Researcher: How can a small protein grip a surface where greasy side chains lie among charges and hydrogen-bonding groups, which are costly to strip of water? That is the problem for a minibinder against a DUF192 domain-containing protein from Actinomycetota.

The target sequence is: MSSITQHSVEFSLSLPTTVTIRRELHSDRREQGILLHHRRAMRIGDISAKELVLWSTTAPMAVTVCVPAGSLIVWNVWRDNGAMHGLLGNAEIRTVELPDGGVLLECCDGHAPSASTDLRVELSFDPPLAQQA

The starting binder is: MYDYSKLLSELDESEFYQRYYKSLQKLSLEELEKEFSKYKKKYLKANEKGDADKADEYFAKVYIIFRAILDKREDQ

Predicted complex (target, then binder):
């Protein structure tokens, strides 16, 4: 993969998919969030958008989003000086595949010490990722 | 009811960054990756100097270029 994928995760969806994002943990060092990107609009409630940012301070602990077929790109963000940052510095996302077909994302922000966790979220997919190939 | 509009990207509300995104559509993937690297370097230098306003500006550009790269790779 190119250099732009080291700090993001891609889910290739063959079907429209309901994705549930559950925040399990966030550090207090800086405000943490998870960003979802899709080339086509995703839907949640009455909102339709190509990007959603689930900040630890404003998003519910669990959020359910209708995602079109295609590539869903996910990365973590943090607030620095009141502005959104991401992708760069020490930022890293570690993925763990779960037995039920979900994915656990363990993230650290760009200022994090090595091997730390600033944000942990679980993604679940309906239909499951195993049915999307 | 929870107000899901709070989940929208702050940069999508900026007319300047919407126009910036459009201007990037003419670039090849290779040109976009060069542009990404340019602003990544500027961002790192701004952080070393403690210039928070410049770091914020350069990251906003990094983010919009990243979006353009993702969208262009999807088209290919």
């Amino acid at each position: 993969m190119s250099s732009i994928t080291q700090h993001s995760v891609e889910f290739s969806l063959s079907l429209p998919t309901t994705v549930t994002i559950r925040r399990e943990l966030h550090s207090d060092r800086r405000e943490q969030g998870i960003l979802l990107h899709h080339r086509r609009a995703m839907r949640i409630g009455d909102i339709s958008a190509k990007e959603l940012v689930l900040w630890s301070t404003t998003a519910p602990m669990a959020v359910t989003v209708c995602v079109p077929a295609g590539s869903l790109i996910v990365w973590n963000v943090w607030r620095d000086n009141g502005a959104m940052h991401g992708l760069l510095g020490n930022a890293e996302i570690r993925t763990v595949e779960l037995p039920d077909g979900g994915v656990l994302l363990e993230c650290c922000d760009g200022h994090a010490p090595s091997a730390s966790t600033d944000l942990r979220v679980e993604l679940s997919f309906d239909p499951p990722l195993a049915q999307q190939a | 009811m929870y107000d899901y509009s709070k989940l929208l990207s702050e940069l999508d509300e900026s007319e300047f960054y919407q126009r910036y995104y459009k201007s990037l559509q003419k670039l090849s993937l290779e040109e976009l990756e060069k542009e990404f690297s340019k602003y990544k370097k500027k961002y790192l230098k701004a952080n070393e100097k403690g210039d928070a306003d410049k770091a914020d500006e350069y990251f906003a550009k990094v983010y919009i270029i990243f979006r353009a790269i993702l969208d262009k790779r999807e088209d290919q």

Modeller: Every structure here, and every gain, loss or lack of change, is a computational estimate rather than a measurement.

Researcher: What happens to the binder with aspartate in place of Ser9, serine in place of Lys40 and threonine in place of Asp56?

Modeller: It is predicted to bind worse, so the start remains the running best. Ser40 only grazes target Leu88, where lysine rested, and Thr56 keeps a hydrogen bond to target His85 but loses one to Asn81. Asp9 finds no steady partner. The whole binder also shifts, making blame hard to assign.

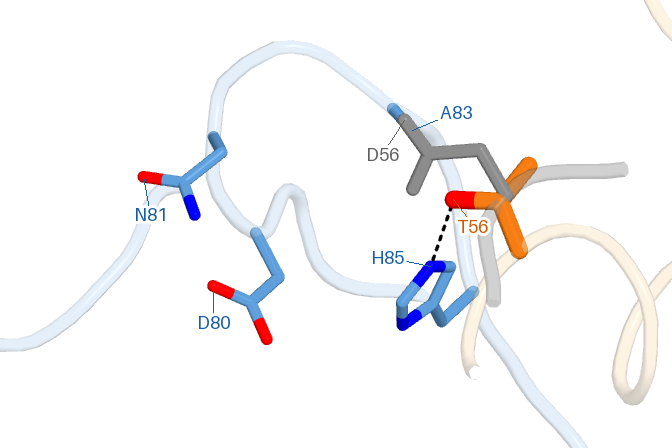
Threonine in place of Asp56 near target Asn81 and His85, with the old side chain gray, the new one orange and target residues blue. Throughout, dashed lines are the polar contacts of just the one model drawn; the description keeps to bonds found in a majority of the models.

Researcher: And phenylalanine in place of Tyr2, with serine in place of Phe59?

Modeller: Predicted affinity increases, and both are carried forward. Phe2, in the N-terminal loop, still lies against target Thr58 and Pro60, without tyrosine's hydrogen bond. In helix 3, Phe59 covered target Met84 through Leu87, whereas Ser59 touches only His85, and binder Val62 now reaches target Leu87. Removing the ring may let the helix settle better, though neither substitution is isolated here.

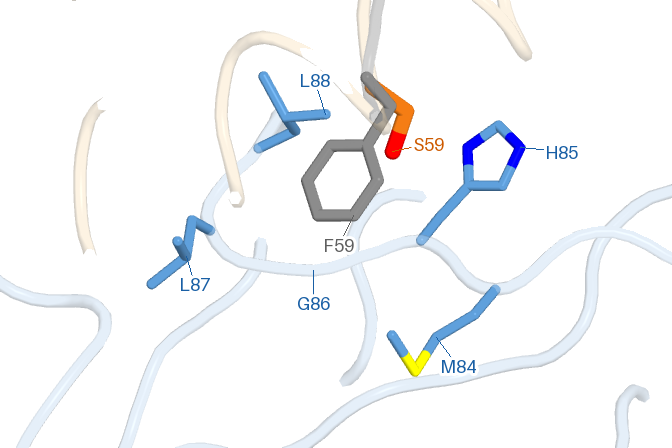
Serine in place of Phe59, beside target Met84 through Leu88.

Researcher: What about lysine in place of Asn47, glutamine in place of Tyr63 and tyrosine in place of Leu70?

Modeller: This design is predicted to bind far better and becomes the running best. In helix 2, Lys47 forms a salt bridge with target Asp80, where asparagine only brushed His111. Gln63 gives up tyrosine's hydrogen bond to target Glu51 but bonds to Trp75 and the Met84 backbone, which suits an amide that both donates and accepts. Tyr70 keeps target Ile73 and trades His37 and Trp75 for the target's Glu10. The credit belongs to the set.

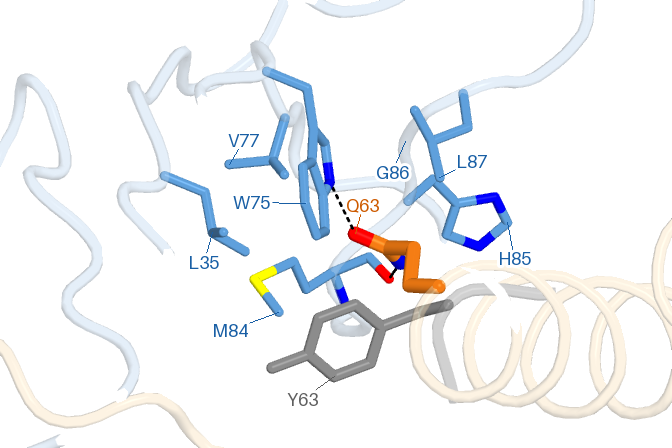
Glutamine in place of Tyr63, among target Trp75, Met84, Gly86 and Leu87.

Researcher: How does it fare with valine in place of Tyr4, tyrosine in place of Ser9 and asparagine in place of Arg67?

Modeller: Predicted affinity decreases sharply. Val4 retains target Ile47 but misses Ile44 and Gly45, which the ring covered. Tyr9 loses the hydrogen bond that serine makes to target Glu51 in the running best, and Asn67 replaces a salt bridge to that glutamate with a hydrogen bond. Both thinner packing and poorer pairing of the charge could contribute.

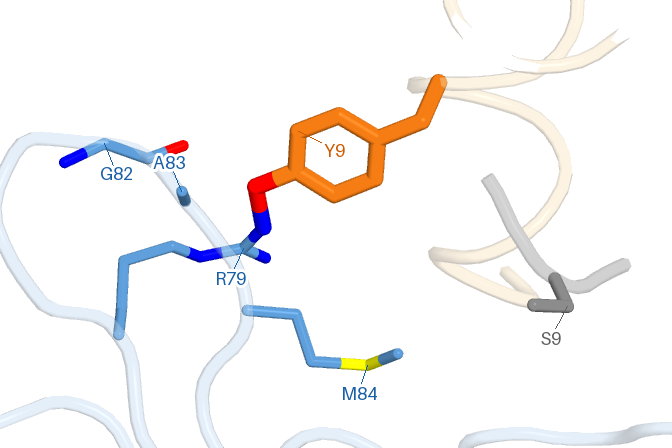
Tyrosine in place of Ser9 near target Met84, with the old binder laid onto the new pose.

Researcher: Suppose the binder has arginine in place of both Glu10 and Tyr43.

Modeller: The pair is predicted to be deleterious. Arg10 loses glutamate's salt bridge to target Arg79 and its contact with Met84. Arg43 still touches target Leu88, but tyrosine's packing and hydrogen bond with His85 are gone. Binder Lys47 also parts from target Asp80, so lost polar pairings are a plausible cause.

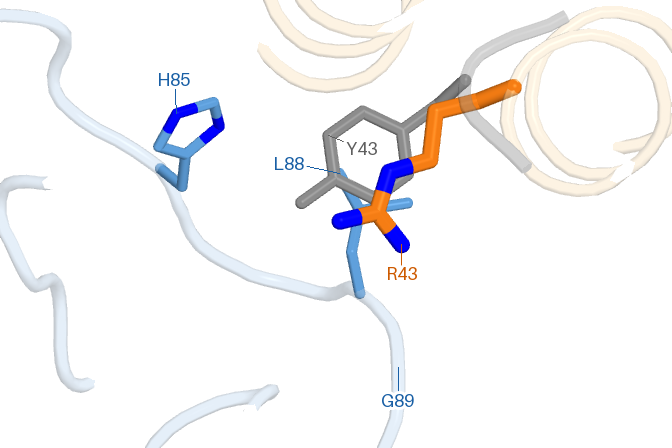
Arginine in place of Tyr43, by target His85 and Leu88.

Researcher: What of methionine in place of Lys40 and histidine in place of Lys47?

Modeller: That design underperforms in silico. Methionine rests on target Leu88 as lysine did, but His47 loses the salt bridge to target Asp80, and the start of the binder's helix 3 loses contacts with target Asn81. This suggests that the charge at 47 helps, without establishing it.

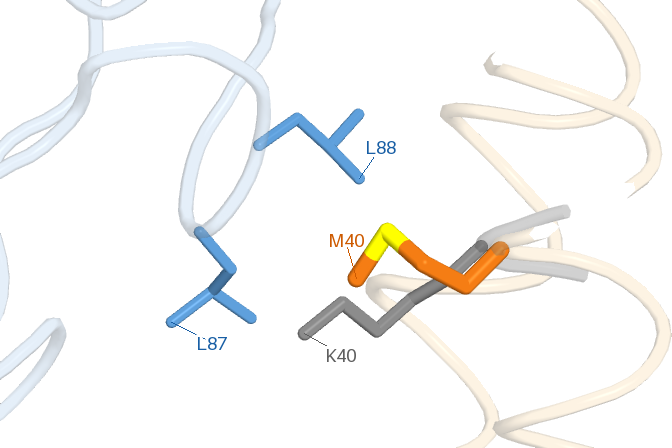
Methionine in place of Lys40, next to target Leu87 and Leu88.

Researcher: And tyrosine in place of Phe2, with valine in place of Asp53?

Modeller: Together they are predicted to be neutral, and neither is kept. Tyr2 regains its hydrogen bond to the backbone of target Thr58, while Val53 loses aspartate's bond to target Asn81. The effects may cancel, or both may be small.

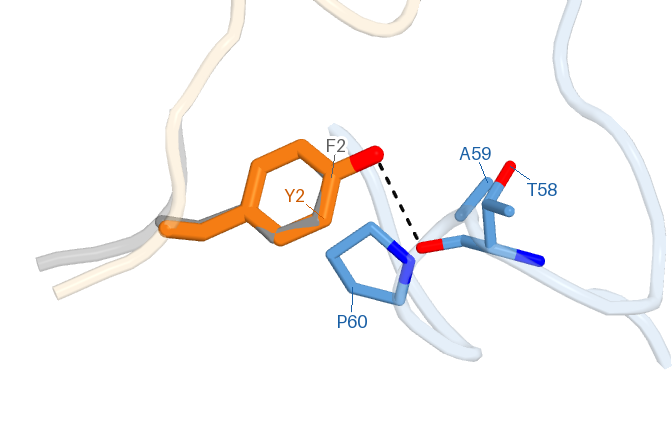
Tyrosine in place of Phe2, beside target Thr58 and Pro60.

Researcher: What follows from tyrosine in place of Leu8 and leucine in place of Phe66?

Modeller: Predicted affinity is about the same, so the running best stands. Tyr8 keeps target Ile47 and adds Ala49. Leu66 exchanges target Ser8 for Ile4 while staying on Trp75 and Leu87, so that hydrophobic patch seems to accept an aliphatic side chain as well as a ring.

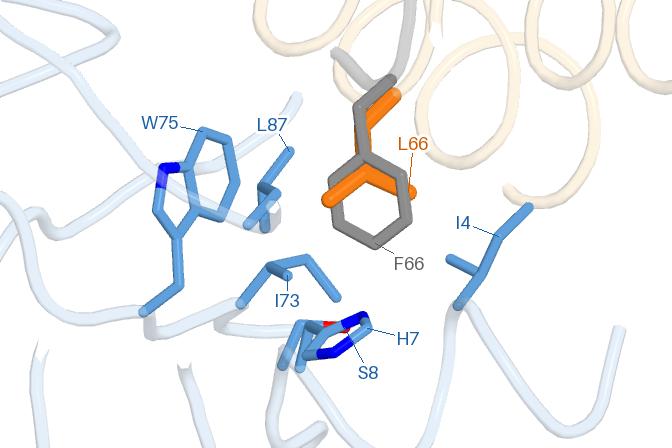
Leucine in place of Phe66, among target Ile4, Trp75 and Leu87.

Researcher: Take isoleucine in place of Lys40, asparagine in place of Ser59 and tyrosine in place of Glu74.

Modeller: The design is predicted to bind far worse. It cannot be placed reliably on the target, so no new contacts explain the result. At stake are Lys40's packing on target Leu88, Ser59's hydrogen bond to the backbone of target Gly86, and Glu74's hydrogen bonding to target Ser71.

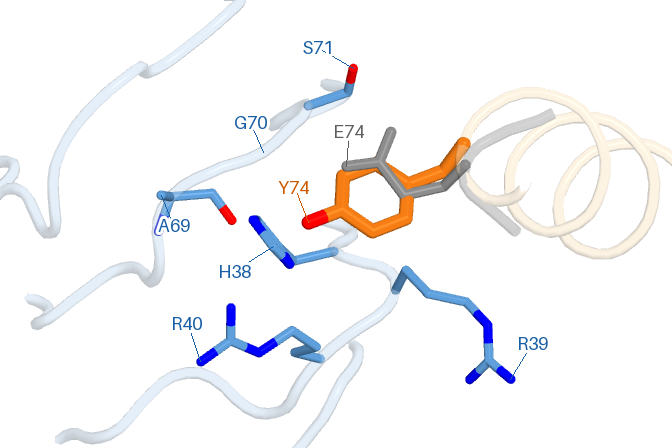
Tyrosine in place of Glu74 near target Arg39 and Ser71, with the variant laid onto the earlier design's pose.

Researcher: How about arginine in place of Tyr4, tyrosine in place of Leu8 and proline in place of Glu74?

Modeller: Predicted affinity decreases. Arg4 gains a salt bridge to target Asp46 but leaves Ile44 and Gly45, while Tyr8 again adds target Ala49. Pro74 loses the hydrogen bonds to target Ser71 and scarcely reaches Arg39. Since Tyr8 appears in a neutral design, the other two are likelier causes.

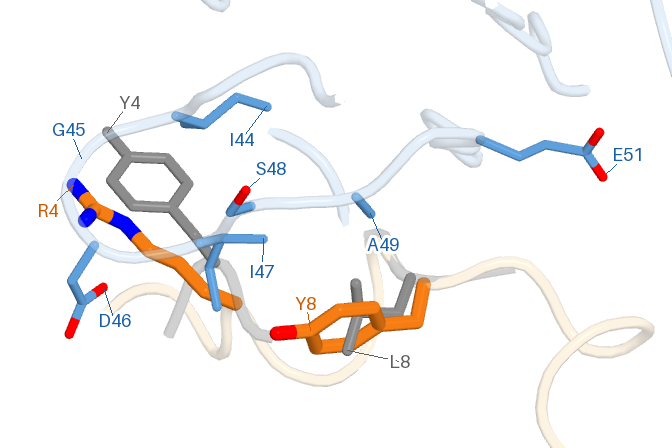
Arginine in place of Tyr4 and tyrosine in place of Leu8, along target Ile44 through Ala49.

Researcher: And phenylalanine in place of Leu7, with tyrosine in place of Arg67?

Modeller: This is predicted to bind worse. Phe7 preserves the backbone hydrogen bond with target Val53 and spreads beyond Ala59 onto Ile44, Leu54, Pro60 and Val63. Tyr67 lies against target His37, Glu51 and Trp75, but cannot form arginine's salt bridge. The added packing may not repay that loss, or the larger ring may disturb the loop, since binder Phe2 slips off target Thr58.

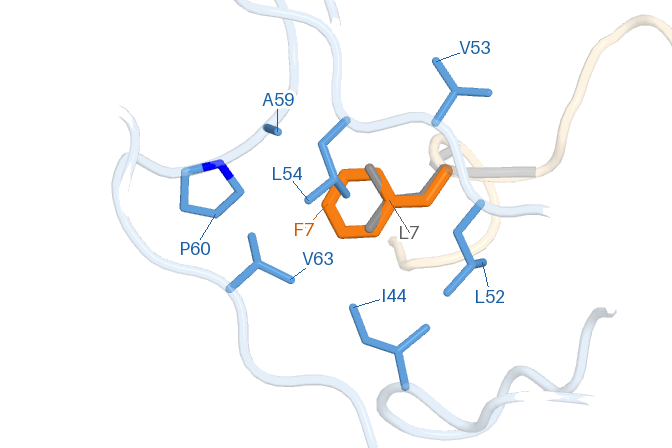
Phenylalanine in place of Leu7, among target Ile44, Val53, Leu54 and Ala59.

Researcher: What comes of glycine in place of Phe2, lysine in place of Leu7 and threonine in place of Tyr43?

Modeller: They are predicted to be strongly deleterious together. Gly2 has no side chain to lay on target Thr58 and Pro60. Lys7 keeps the backbone bond to target Val53 but leaves Ala59, and Thr43 falls short of target His85. Weakening two separate parts of the interface probably accounts for the size of the drop.

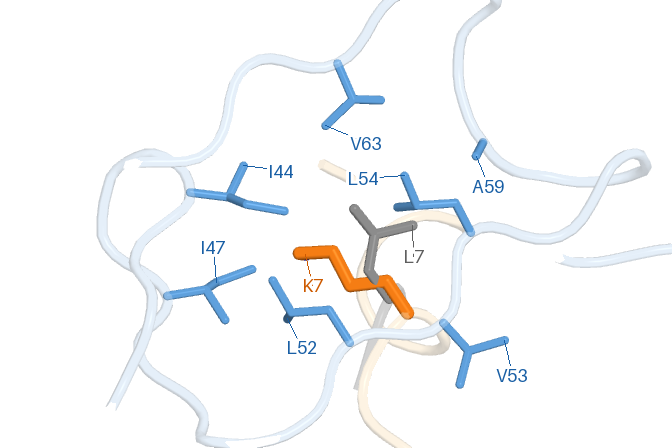
Lysine in place of Leu7, near target Ile44, Val53 and Ala59.

Researcher: Consider lysine in place of Glu13, phenylalanine in place of Leu44 and lysine in place of Ala52.

Modeller: That design roughly matches the running best in silico and is not adopted. Position 13 has no lasting contact either way, Phe44 picks up target Gly89, and Lys52 touches target Asn81 as alanine did. These positions appear peripheral.

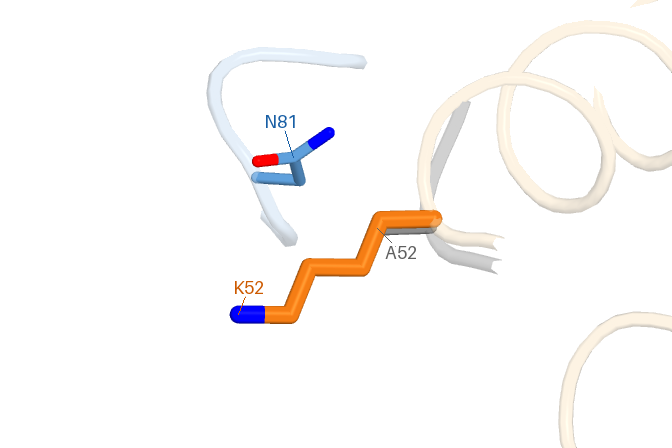
Lysine in place of Ala52, beside target Asn81.

Researcher: What about tyrosine in place of Phe2, aspartate in place of Ser59 and histidine in place of Gln63?

Modeller: Predicted affinity is essentially unchanged, and the running best stays. Tyr2 again bonds to target Thr58, and Asp59 preserves serine's contacts with target His85 and the Gly86 backbone. His63 still lies on target Trp75, but hydrogen-bonds to Glu51 instead of Trp75 and Met84. This region seems to allow more than one polar arrangement.

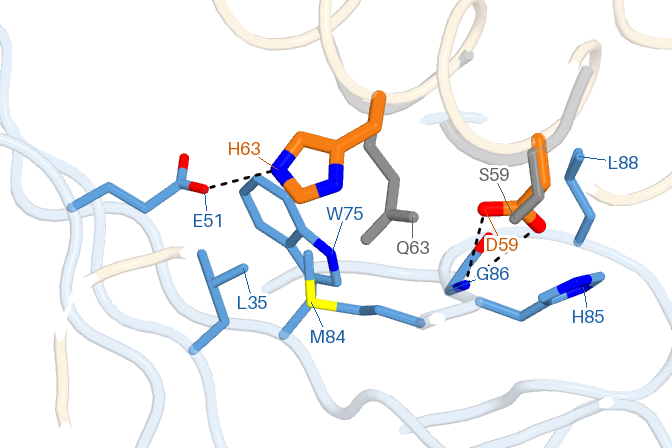
Histidine in place of Gln63 and aspartate in place of Ser59, near target Glu51, Trp75, His85 and Gly86.

Researcher: And glutamate in place of Ala52, with proline in place of Arg67?

Modeller: The design underperforms in silico. Glu52 trades alanine's contact with target Asn81 for a position near Asp80, a like charge. Pro67 touches target His37 and Trp75 but loses the Glu51 salt bridge, and proline lacks the backbone amide hydrogen that a helix relies on. Either substitution could be costly.

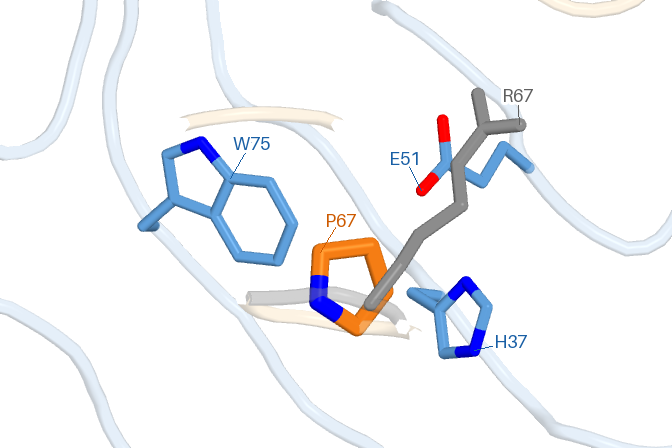
Proline in place of Arg67, by target His37, Glu51 and Trp75.

Researcher: Suppose there is tryptophan in place of both Ser9 and Val62, and leucine in place of Ala52.

Modeller: Predicted affinity decreases steeply. Trp9 rests on target Met84 and abandons Glu51, Leu52 loses target Asn81, and Trp62 keeps target Leu88 but not Leu87. Binder Glu10 and Leu11 both come off target Met84, so the indole at 9 may simply displace its neighbors.

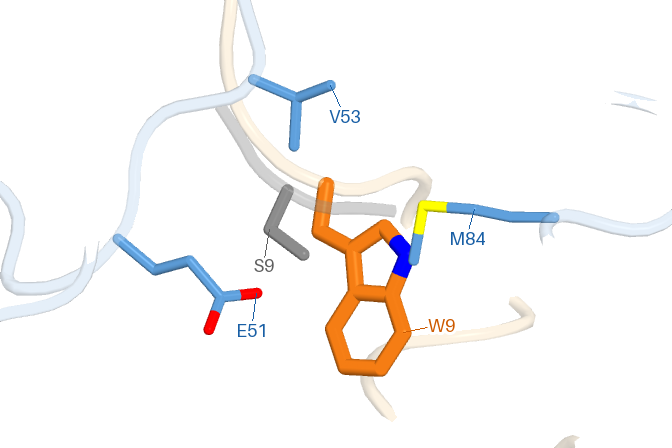
Tryptophan in place of Ser9, with target Glu51, Val53 and Met84.

Researcher: How do lysine in place of Ser9, histidine in place of Tyr70 and glutamine in place of Glu74 fare?

Modeller: That combination is predicted to bind far worse. Despite its positive charge, Lys9 fails to take over serine's pairing with target Glu51. His70 leaves the target's Glu10 and hydrogen-bonds to Ser71, while Gln74 loses glutamate's bonds to that serine. Binder Tyr4 and Leu7 also lose packing, so a loosened loop may be part of the cost.

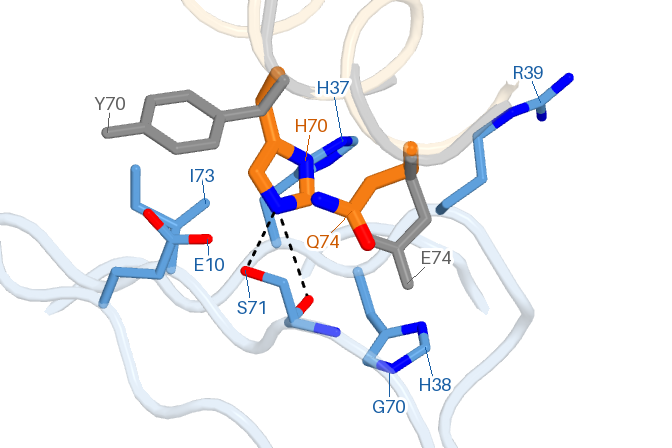
Histidine in place of Tyr70 and glutamine in place of Glu74, near target Glu10, Arg39, Ser71 and Ile73.

Researcher: And tyrosine in place of both Phe2 and Phe66, with leucine in place of Lys47?

Modeller: The set is predicted to be neutral and is not kept. Both tyrosines retain their packing and add hydrogen bonds, to target Thr58 and Ser8 respectively. Leu47 loses the salt bridge to target Asp80, so that bridge is either dispensable or offset by the new bonds.

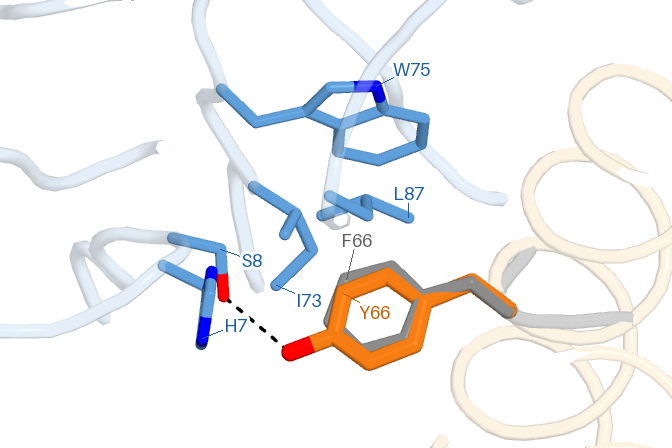
Tyrosine in place of Phe66, among target Ser8, Trp75 and Leu87.

Researcher: Which design is best overall?

Modeller: It is the one carrying Phe2, Lys47, Ser59, Gln63 and Tyr70, which is predicted to bind far better than the start, with a confidently modelled interface.

Its sequence is: MFDYSKLLSELDESEFYQRYYKSLQKLSLEELEKEFSKYKKKYLKAKEKGDADKADEYSAKVQIIFRAIYDKREDQ

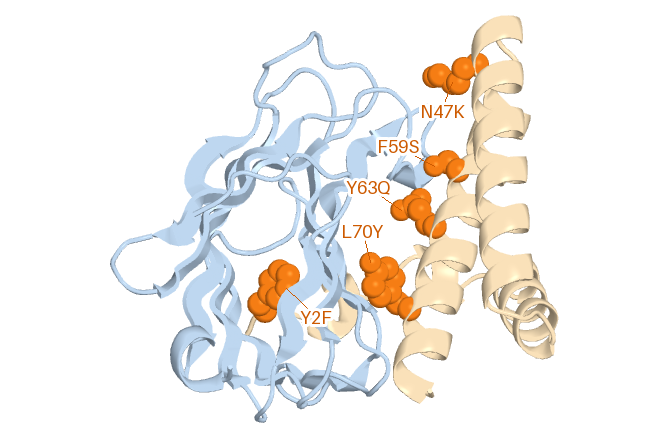
The whole final complex, with the target pale blue, the binder pale orange and side chains that differ from the start as orange spheres.

Researcher: So what does this target want from a binder?

Modeller: The substitutions come in groups, so preferences at single positions are inferences. In the binder's loop, the predictions favor aromatic rings at 2 and 4, over target Pro60 and the Ile44 to Ile47 stretch, and leucine at 7, whose backbone pairs with target Val53. They also favor a small serine at 9 for target Glu51 and glutamate at 10 for target Arg79.

In the helices, they favor tyrosine at 43 and aspartate at 56 against target His85, serine or aspartate at 59, and glutamine or histidine at 63 beside target Trp75. Hydrophobic side chains at 62 and 66 cover target Leu87, and tyrosine at 70 covers target Ile73. Around these, arginine at 67 pairs with target Glu51, glutamate at 74 with target Ser71 and, less critically, lysine at 47 with target Asp80.

The predictions disfavor designs with bulky or charged residues at 9, no ring at 2, 4 or 43, proline in helix 3, or an added acid near target Asp80. Extra bulk is no assurance of higher predicted affinity here, especially when polar partners are lost along the way.